Nanobody mutations against a DUF5640 domain-containing protein

The target is the DUF5640 domain-containing protein from Arcticibacterium luteifluviistationis.

Target sequence: MGTRSHYFEMDKKTRIYTLLSTSLFILFYFGIKHFQEINFESEIIGVWESKALNQEKFSFNFKDNKVVEIYNGDLLLEMNYSIGDVLIELIENDLVIKTYQYEIDGSVLTLEEKGDKLNFYKKEN

Starting nanobody, numbered sequentially: QVQLVESGGGLVQAGGSLRLSCAASESISSFDAMGWFRQAPGPEREFVATILWIGGSTYYRNSVKGRFTISRDNAKNTVYLQMNNMKPEDTAVYYCAASLNFLRFRLGEANYWGQGTQVTVSS

Folding the sequences together gives this model.
């Protein structure tokens, strides 16, 4: 009278592969998160509007390395910019002329300088 | 308290020139931007020109580009608006303004305003 017991034990290779796959998912998740943070240049591209006095429109059109300020349909300025994790720098003749803290949350761009915050809204085509 | 005092307004014929001055009661290096707004009869005050302190970059409303020039004299704490080839539509009260925040200035907000000077362009 013999009892057969069949135990499926995870072998060392299976345990190692499980730990490696879990580690890769974690690294992939953080890698995606970091790549999303690094791609702020692509998120800023486009037209962002705010309302000026008397319902006139004030907007920035961020292009590759240039930003164009538009006021009520008029082009007011065009200058270079750089963008990092938390700062946008406006650049003219190799001189940083303005620095803003920024945040993009969906279709809202917030610019901050010296405690003043301004919201700009992504323009739909 | 910061005070801005405009001068140089008046009556000019179309095609003529005027120069406005805005004297500040303290160093203009204290401001992020200075510039000019104007208000014709009606409720709207509109941007005309600005000069940034850092870099000295100048910006103009498109309808005045090539005709108006903003400049500054740091020793006199004064900003100027040279208005050439004036047109009847330039008729307005011109206000000097100074701001600690350039973006606010572009939205028509400023920390300090002058009293205004009348400019009238006859046809």
């Amino acid at each position: 009278m013999g009892t057969r017991s069949h135990y499926f034990e995870m072998d060392k290779k299976t345990r190692i592969y499980t730990l490696l796959s879990t580690s890769l998912f974690i690294l992939f998740y953080f890698g995606i998160k970091h790549f999303q943070e690094i791609n702020f240049e692509s998120e800023i591209i486009g037209v962002w509007e705010s309302k000026a006095l008397n319902q006139e429109k004030f907007s920035f059109n961020f292009k590759d390395n240039k930003v164009v300020e538009i006021y009520n349909g008029d082009l007011l300025l065009e200058m270079n910019y750089s963008i990092g994790d938390v700062l946008i720098e406006l650049i003219e003749n190799d001189l940083v002329i303005k620095t803003y803290q920024y945040e993009i949350d969906g279709s809202v761009l917030t610019l901050e300088e010296k405690g003043d915050k301004l919201n700009f809204y992504k323009k739909e085509n | 308290q910061v005070q801005l005092v405009e001068s140089g307004g008046g009556l000019v014929q179309a095609g003529g020139s005027l120069r406005l001055s805005c004297a500040a009661s303290e160093s203009i290096s204290s401001f992020d931007a200075m510039g000019w707004f104007r208000q014709a009869p009606g409720p709207e005050r509109e941007f005309v020109a600005t000069i940034l302190w850092i870099g000295g970059s100048t910006y103009y409303r498109n309808s005045v580009k090539g005709r108006f020039t903003i400049s500054r004299d740091n020793a006199k704490n004064t900003v100027y608006l040279q208005m050439n080839n004036m047109k009847p539509e330039d008729t307005a009260v011109y206000y000097c303004a100074a701001s600690l925040n350039f973006l606010r200035f572009r939205l028509g907000e400023a920390n300090y305003w002058g009293q205004g000077t009348q400019v009238t362009v006859s046809s």

All structures and binding changes here were predicted by a computational model, and none was measured.

Mutant 1. Ser57→Lys + Arg106→Ile was predicted to bind much more tightly than the starting nanobody. In CDR2, serine's hydrogen bond to target Glu92 gave way to lysine packing against Glu92 and Ile97. In CDR3, isoleucine gave up arginine's salt bridge to target Glu69, stayed against Phe58 and Leu76, and made a backbone hydrogen bond to Asn72. Those greasy neighbours may suit isoleucine, but neither mutation was tested alone. This became the reference.

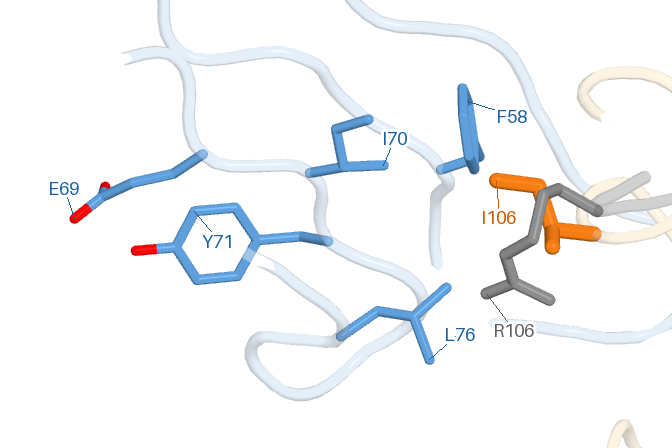
Arg106→Ile near Phe58, Glu69 and Leu76, with the old side chain gray, the new one orange and target residues blue. Here and below, any dashes link polar atoms that lie close in one sampled model; the text goes by what most predictions agree on, which may be fewer bonds.

Mutant 2. Lys57→Arg left predicted binding about the same. The pose shifted, and arginine lay on target Leu77 instead of Glu92 and Ile97. Either long, positive side chain seemed acceptable, and lysine stayed.

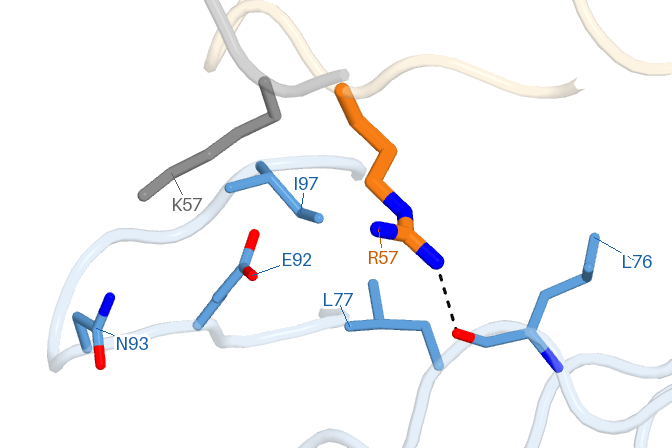
Lys57→Arg near target Leu77, Glu92 and Ile97.

Mutant 3. Ile54→Ser was predicted to strengthen binding. This CDR2 isoleucine had only grazed target Val96 and Ile97, whereas serine hydrogen-bonded to the Ile97 backbone, probably a better use of the position. Binder Tyr59 also gained a hydrogen bond to target Glu69. The mutation was carried forward.

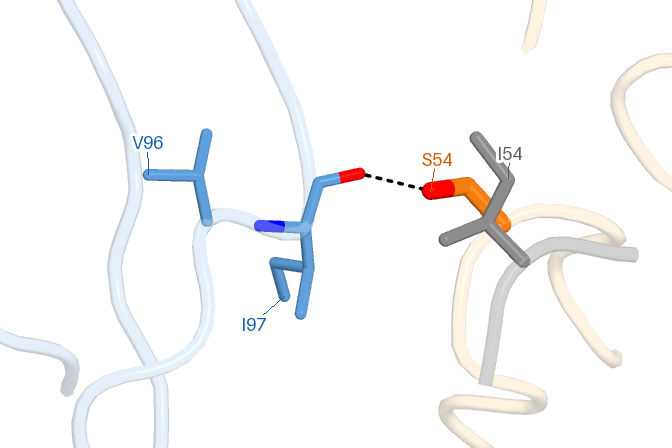
Ile54→Ser beside target Val96 and Ile97.

Mutant 4. Gly108→Asn made no real difference to predicted binding. Both residues merely brushed target Asn54, so the added amide found little to do at this CDR3 position. The reference stood.

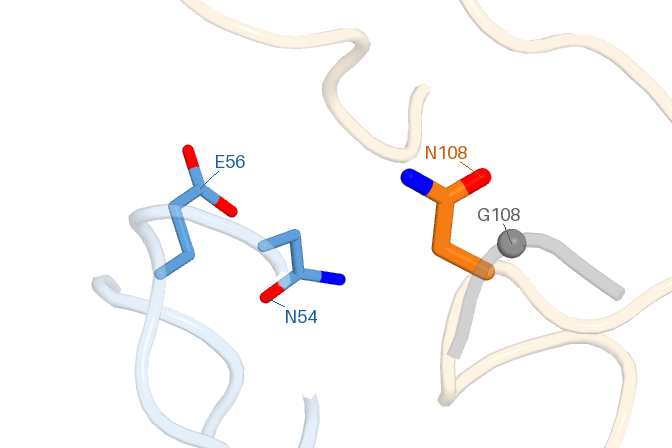
Gly108→Asn near target Asn54 and Glu56.

Mutant 5. Asp32→Tyr + Leu52→Tyr was heavily disfavored by the calculation. In the reference, Asp32 of CDR1 formed a salt bridge with target Lys98, and Leu52 of CDR2 rested against that same lysine. The mutant could not be placed reliably, so lost charge and added bulk were only possible explanations.

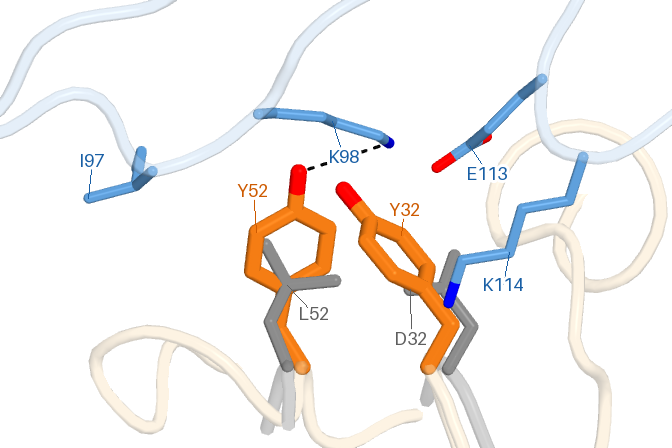
Asp32→Tyr + Leu52→Tyr near target Lys98 and Glu113.

Mutant 6. With Arg104→Asn, predicted binding was far weaker. This CDR3 arginine had made a salt bridge to target Asp116, hydrogen-bonded to the Lys117 backbone and packed against Leu118. Asparagine kept only the Leu118 contact, and the pose moved. It presumably lacked both the reach and the charge.

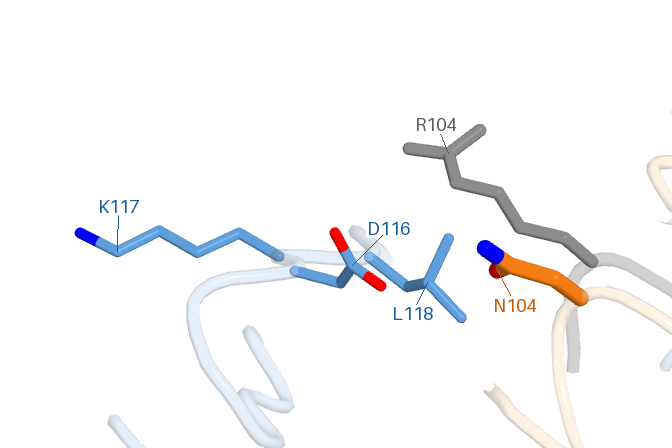
Arg104→Asn beside target Asp116, Lys117 and Leu118.

Mutant 7. Asp32→Asn + Tyr59→Phe was predicted to bind much more weakly. Asparagine removed the charge that paired with target Lys98. Phenylalanine removed the hydroxyl from a CDR2 tyrosine that had hydrogen-bonded to target Glu69 while lying on Leu76 and Leu77. No dependable pose emerged, and the two effects could not be separated.

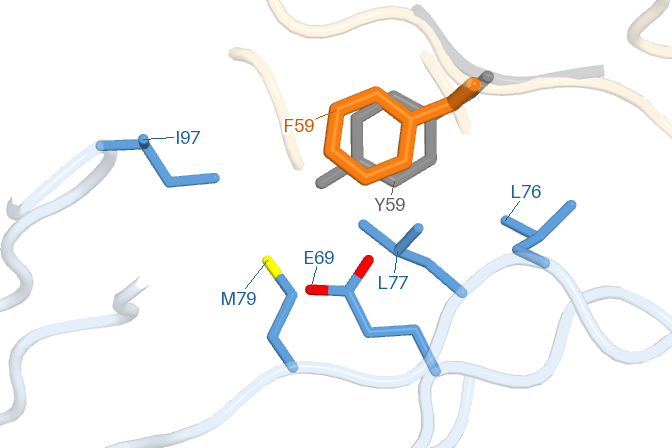
Tyr59→Phe near target Glu69, Leu76 and Leu77.

Mutant 8. Asp32→Thr + Leu107→Arg was predicted to weaken binding sharply. Besides removing the acid next to target Lys98, it put a charge where a CDR3 leucine had packed against target Ser50, Glu56, Lys57 and Phe58. The model was unsure where this mutant sat, leaving arginine's own effect unknown.

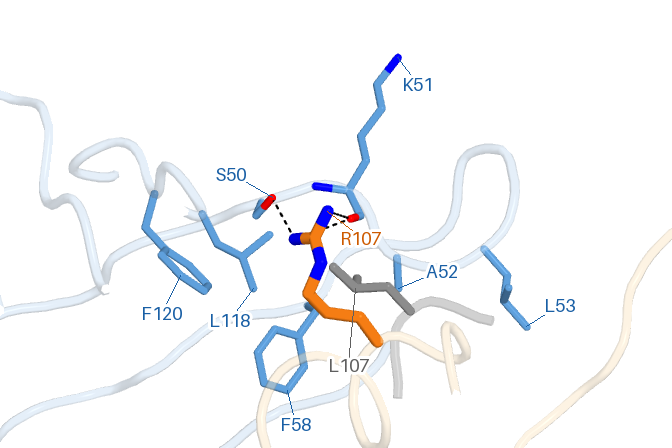
Leu107→Arg near target Ser50, Ala52 and Phe58.

Mutant 9. For Phe102→Arg + Ile106→Thr, predicted binding was much weaker. The CDR3 phenylalanine had made only slight contact, and arginine gained a salt bridge to target Glu69. However, the pose shifted and binder Tyr59 lost its hydrogen bond to that glutamate. Threonine kept isoleucine's contact with target Phe58 but not with Tyr71. The new ion pair apparently could not cover these losses.

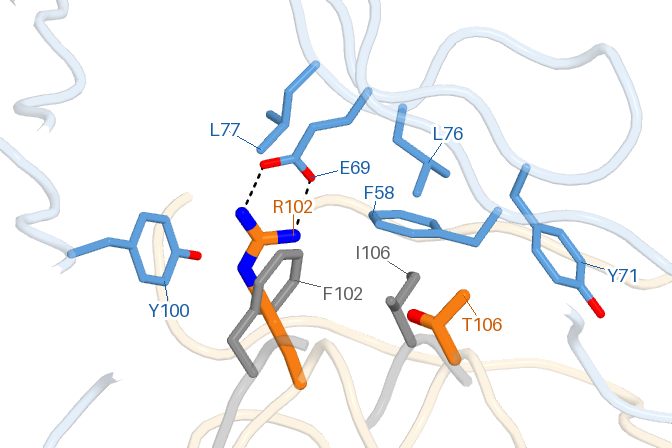
Phe102→Arg + Ile106→Thr near target Phe58, Glu69 and Tyr71.

Mutant 10. Arg104→Tyr + Ile106→Tyr was strongly disfavored by the calculation. Tyr104 lay against target Asp116 without arginine's salt bridge or its hydrogen bond to Lys117. Tyr106 reached target Phe58 and Phe60, while binder Leu103 lost contact with Phe58. The missing charge echoed mutant 6, though crowding by the larger ring may have contributed.

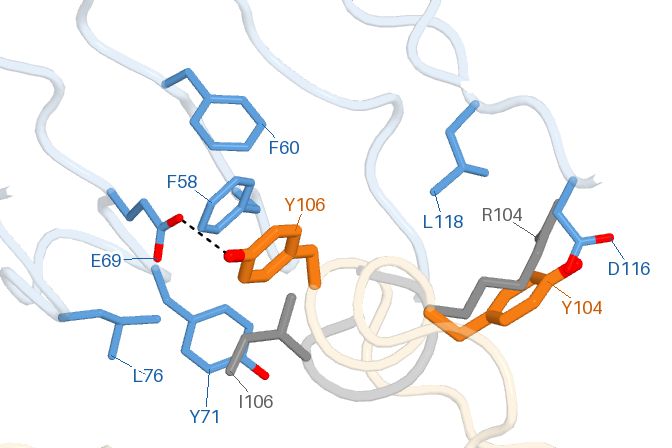
Arg104→Tyr + Ile106→Tyr near target Phe58, Phe60 and Asp116.

Mutant 11. Leu103→Val was predicted to bind far more weakly. This CDR3 leucine had nestled among target Phe58, Phe60, Tyr100, Leu118 and Phe120. Valine, one carbon smaller, no longer touched Phe58 or Phe60. Being hydrophobic was apparently not enough, and the side chain also had to reach across this aromatic pocket.

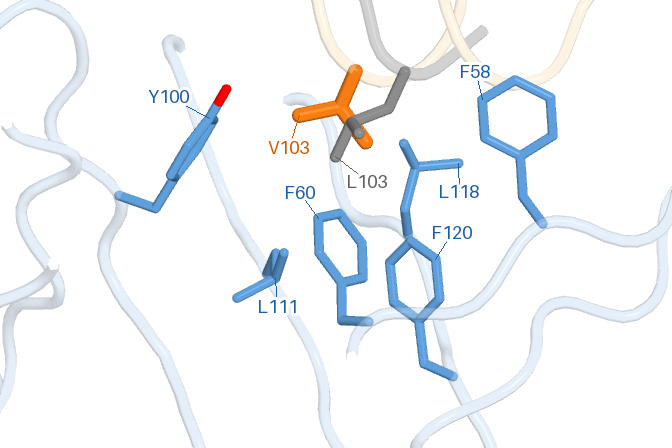
Leu103→Val among target Phe58, Phe60, Tyr100, Leu118 and Phe120.

Mutant 12. Ile106→Tyr + Leu107→Phe gave much weaker predicted binding. Tyrosine left target Phe58 and Tyr71 for Leu76 and Leu77, while phenylalanine kept Ser50 and Phe58 and added Phe120. The pose shifted, and binder Phe47 came away from target Tyr71. Together, the rings may have been too bulky for the original fit.

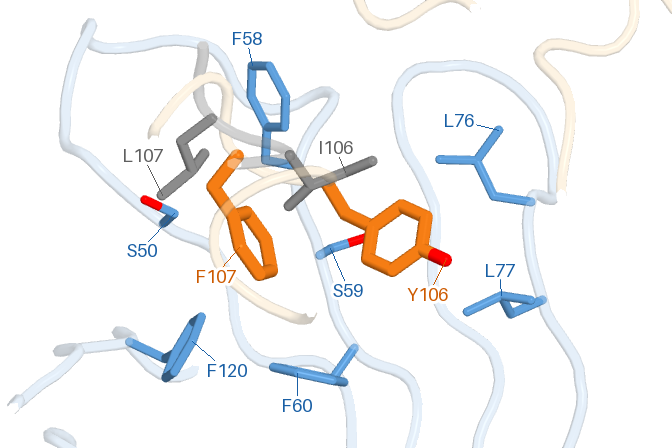
Ile106→Tyr + Leu107→Phe near target Phe58, Leu76, Leu77 and Phe120.

Mutant 13. Asp32→Tyr + Tyr59→Asp was predicted to weaken binding greatly. The nanobody adopted a different pose, with Tyr32 hydrogen-bonding to target Glu69 and Asp59 touching Tyr71, close to the like charge of Glu56. Both the Lys98 salt bridge and Tyr59's packing on target Leu76 and Leu77 were gone, and either loss could have mattered.

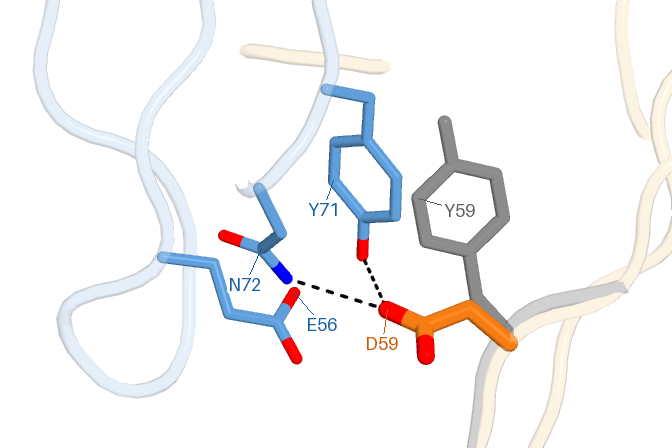
Tyr59→Asp near target Glu56 and Tyr71, with the old binder laid onto the new pose.

Mutant 14. With Asp32→Ala, predicted binding was far weaker. Although no trustworthy pose resulted, this isolated position 32: losing the aspartate was enough by itself. Its salt bridge to target Lys98 probably outweighed any repulsion from nearby Glu113. The earlier double mutants lacking Asp32 therefore said little about their second mutations.

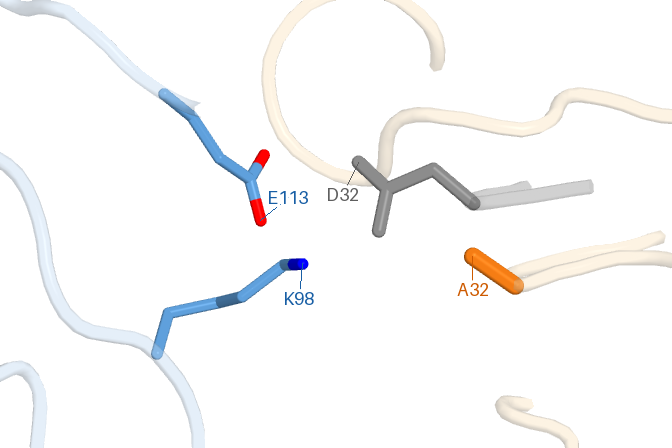
Asp32→Ala beside target Lys98 and Glu113.

Mutant 15. Gly108→Arg was neither favored nor disfavored by the calculation. Arginine added a salt bridge to target Glu56, but the pose shifted and binder Phe47, Leu52 and Ser54 lost contacts. Gains and losses may have cancelled, and glycine was retained.

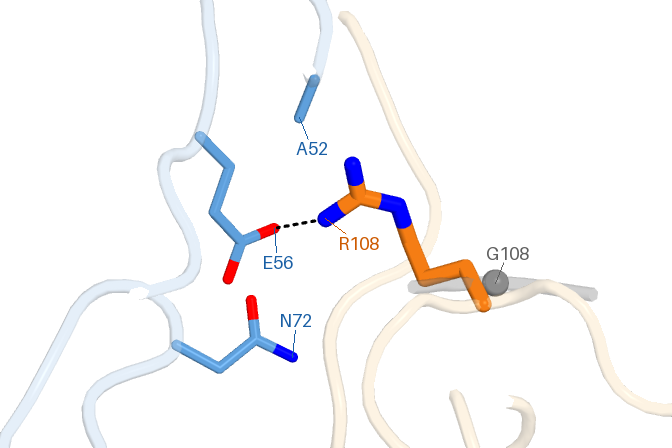
Gly108→Arg near target Ala52 and Glu56.

Mutant 16. Gly108→Leu was predicted to bind more weakly. Leucine packed against target Asn54, which glycine had hardly reached, but binder Asp32 lost its salt bridge to Lys98. Since asparagine and arginine were tolerated, size alone was an unlikely cause. This polar edge may suit a greasy side chain poorly.

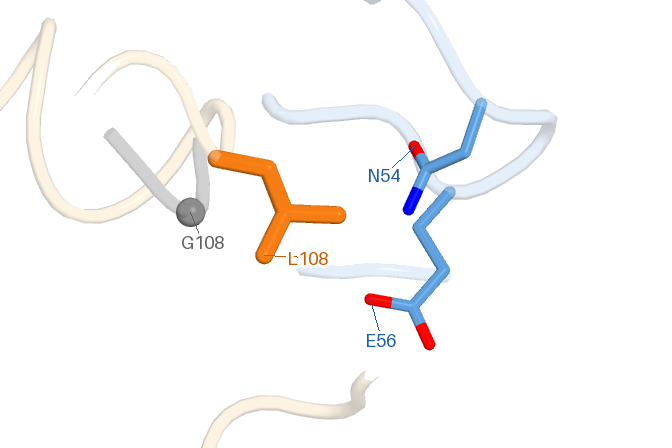
Gly108→Leu near target Asn54 and Glu56.

Mutant 17. Leu107→Pro was disfavored by the calculation. Leucine's packing, including that on target Ser50 and Phe58, dwindled to glancing contact with Asn54 and Glu56 in a shifted pose. Proline's short reach and constrained backbone could both have played a part.

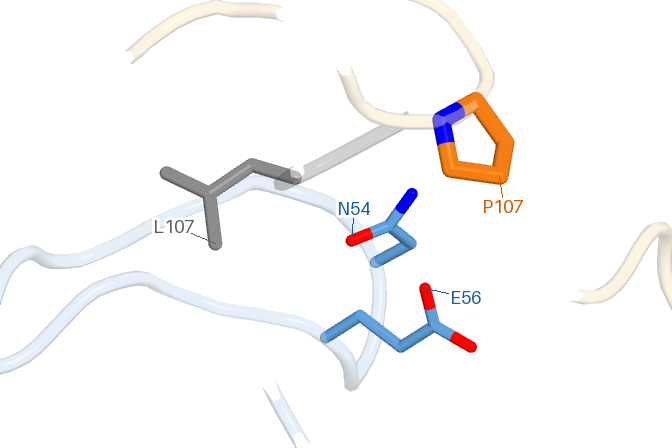
Leu107→Pro near target Asn54 and Glu56, with the old binder laid onto the new pose.

Mutant 18. Asn101→Gly was predicted to bind much more tightly. It gave up a hydrogen bond to target Asp116, and glycine scarcely touched Glu113 and Lys114, so its own contacts did not explain the gain. The pose shifted, bringing framework Phe37 onto target Leu53 and Glu44 onto Asn54. The backbone of binder residues 102 to 104 hydrogen-bonded to target Glu113, and Asp32 now paired with Lys114. Glycine may have let CDR3 settle more closely. This became the reference.

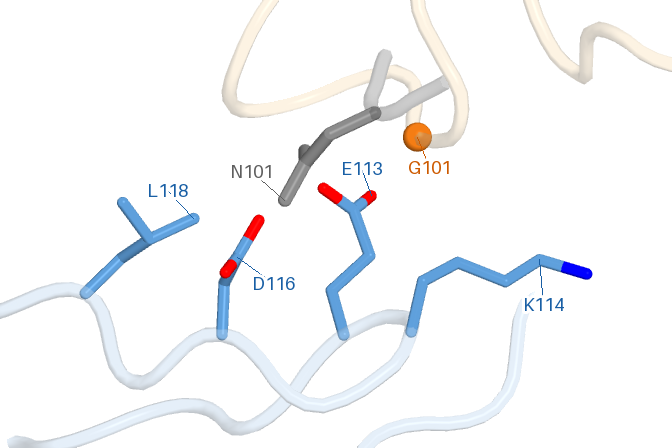
Asn101→Gly near target Glu113, Lys114 and Asp116.

Mutant 18 was the best design overall, carrying Ile54→Ser + Ser57→Lys + Asn101→Gly + Arg106→Ile. It had a confidently modelled interface and was predicted to bind far more tightly than the starting nanobody.

Final sequence: QVQLVESGGGLVQAGGSLRLSCAASESISSFDAMGWFRQAPGPEREFVATILWSGGKTYYRNSVKGRFTISRDNAKNTVYLQMNNMKPEDTAVYYCAASLGFLRFILGEANYWGQGTQVTVSS

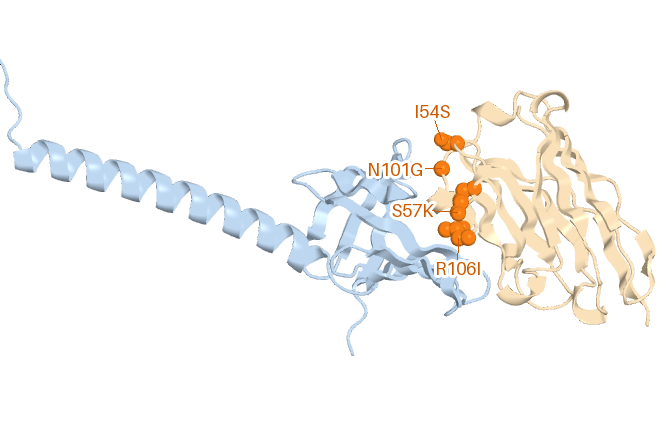
The final complex, with the target pale blue, the binder pale orange and side chains that differ from the start as orange spheres.

For this target, the predictions favor a hydrophobic CDR3 core flanked by complementary charges. Binder position 103 wants leucine's reach into the pocket formed by target Phe58, Phe60, Tyr100, Leu118 and Phe120. Beside it, the model favors aliphatic Ile106 against target Phe58 and Tyr71, Leu107 near Ser50 and Ala52, and glycine at 101.

Around that core, the predictions favor binder Arg104 facing target Asp116, and Asp32 near target Lys98 and Lys114. Binder position 57 accepts lysine or arginine near target Leu77 and Glu92. Tyr59 offers a ring for target Leu76 and Leu77 and a hydroxyl for Glu69, though it was never changed alone. Serine was preferred to isoleucine at binder position 54, although its hydrogen bond did not survive in the final pose.

The calculations argue against removing the charge at binder positions 32 or 104, shortening 103, placing aromatics at both 106 and 107, and using proline at 107 or leucine at 108. An extra salt bridge brought no predicted gain when existing contacts were lost along with it.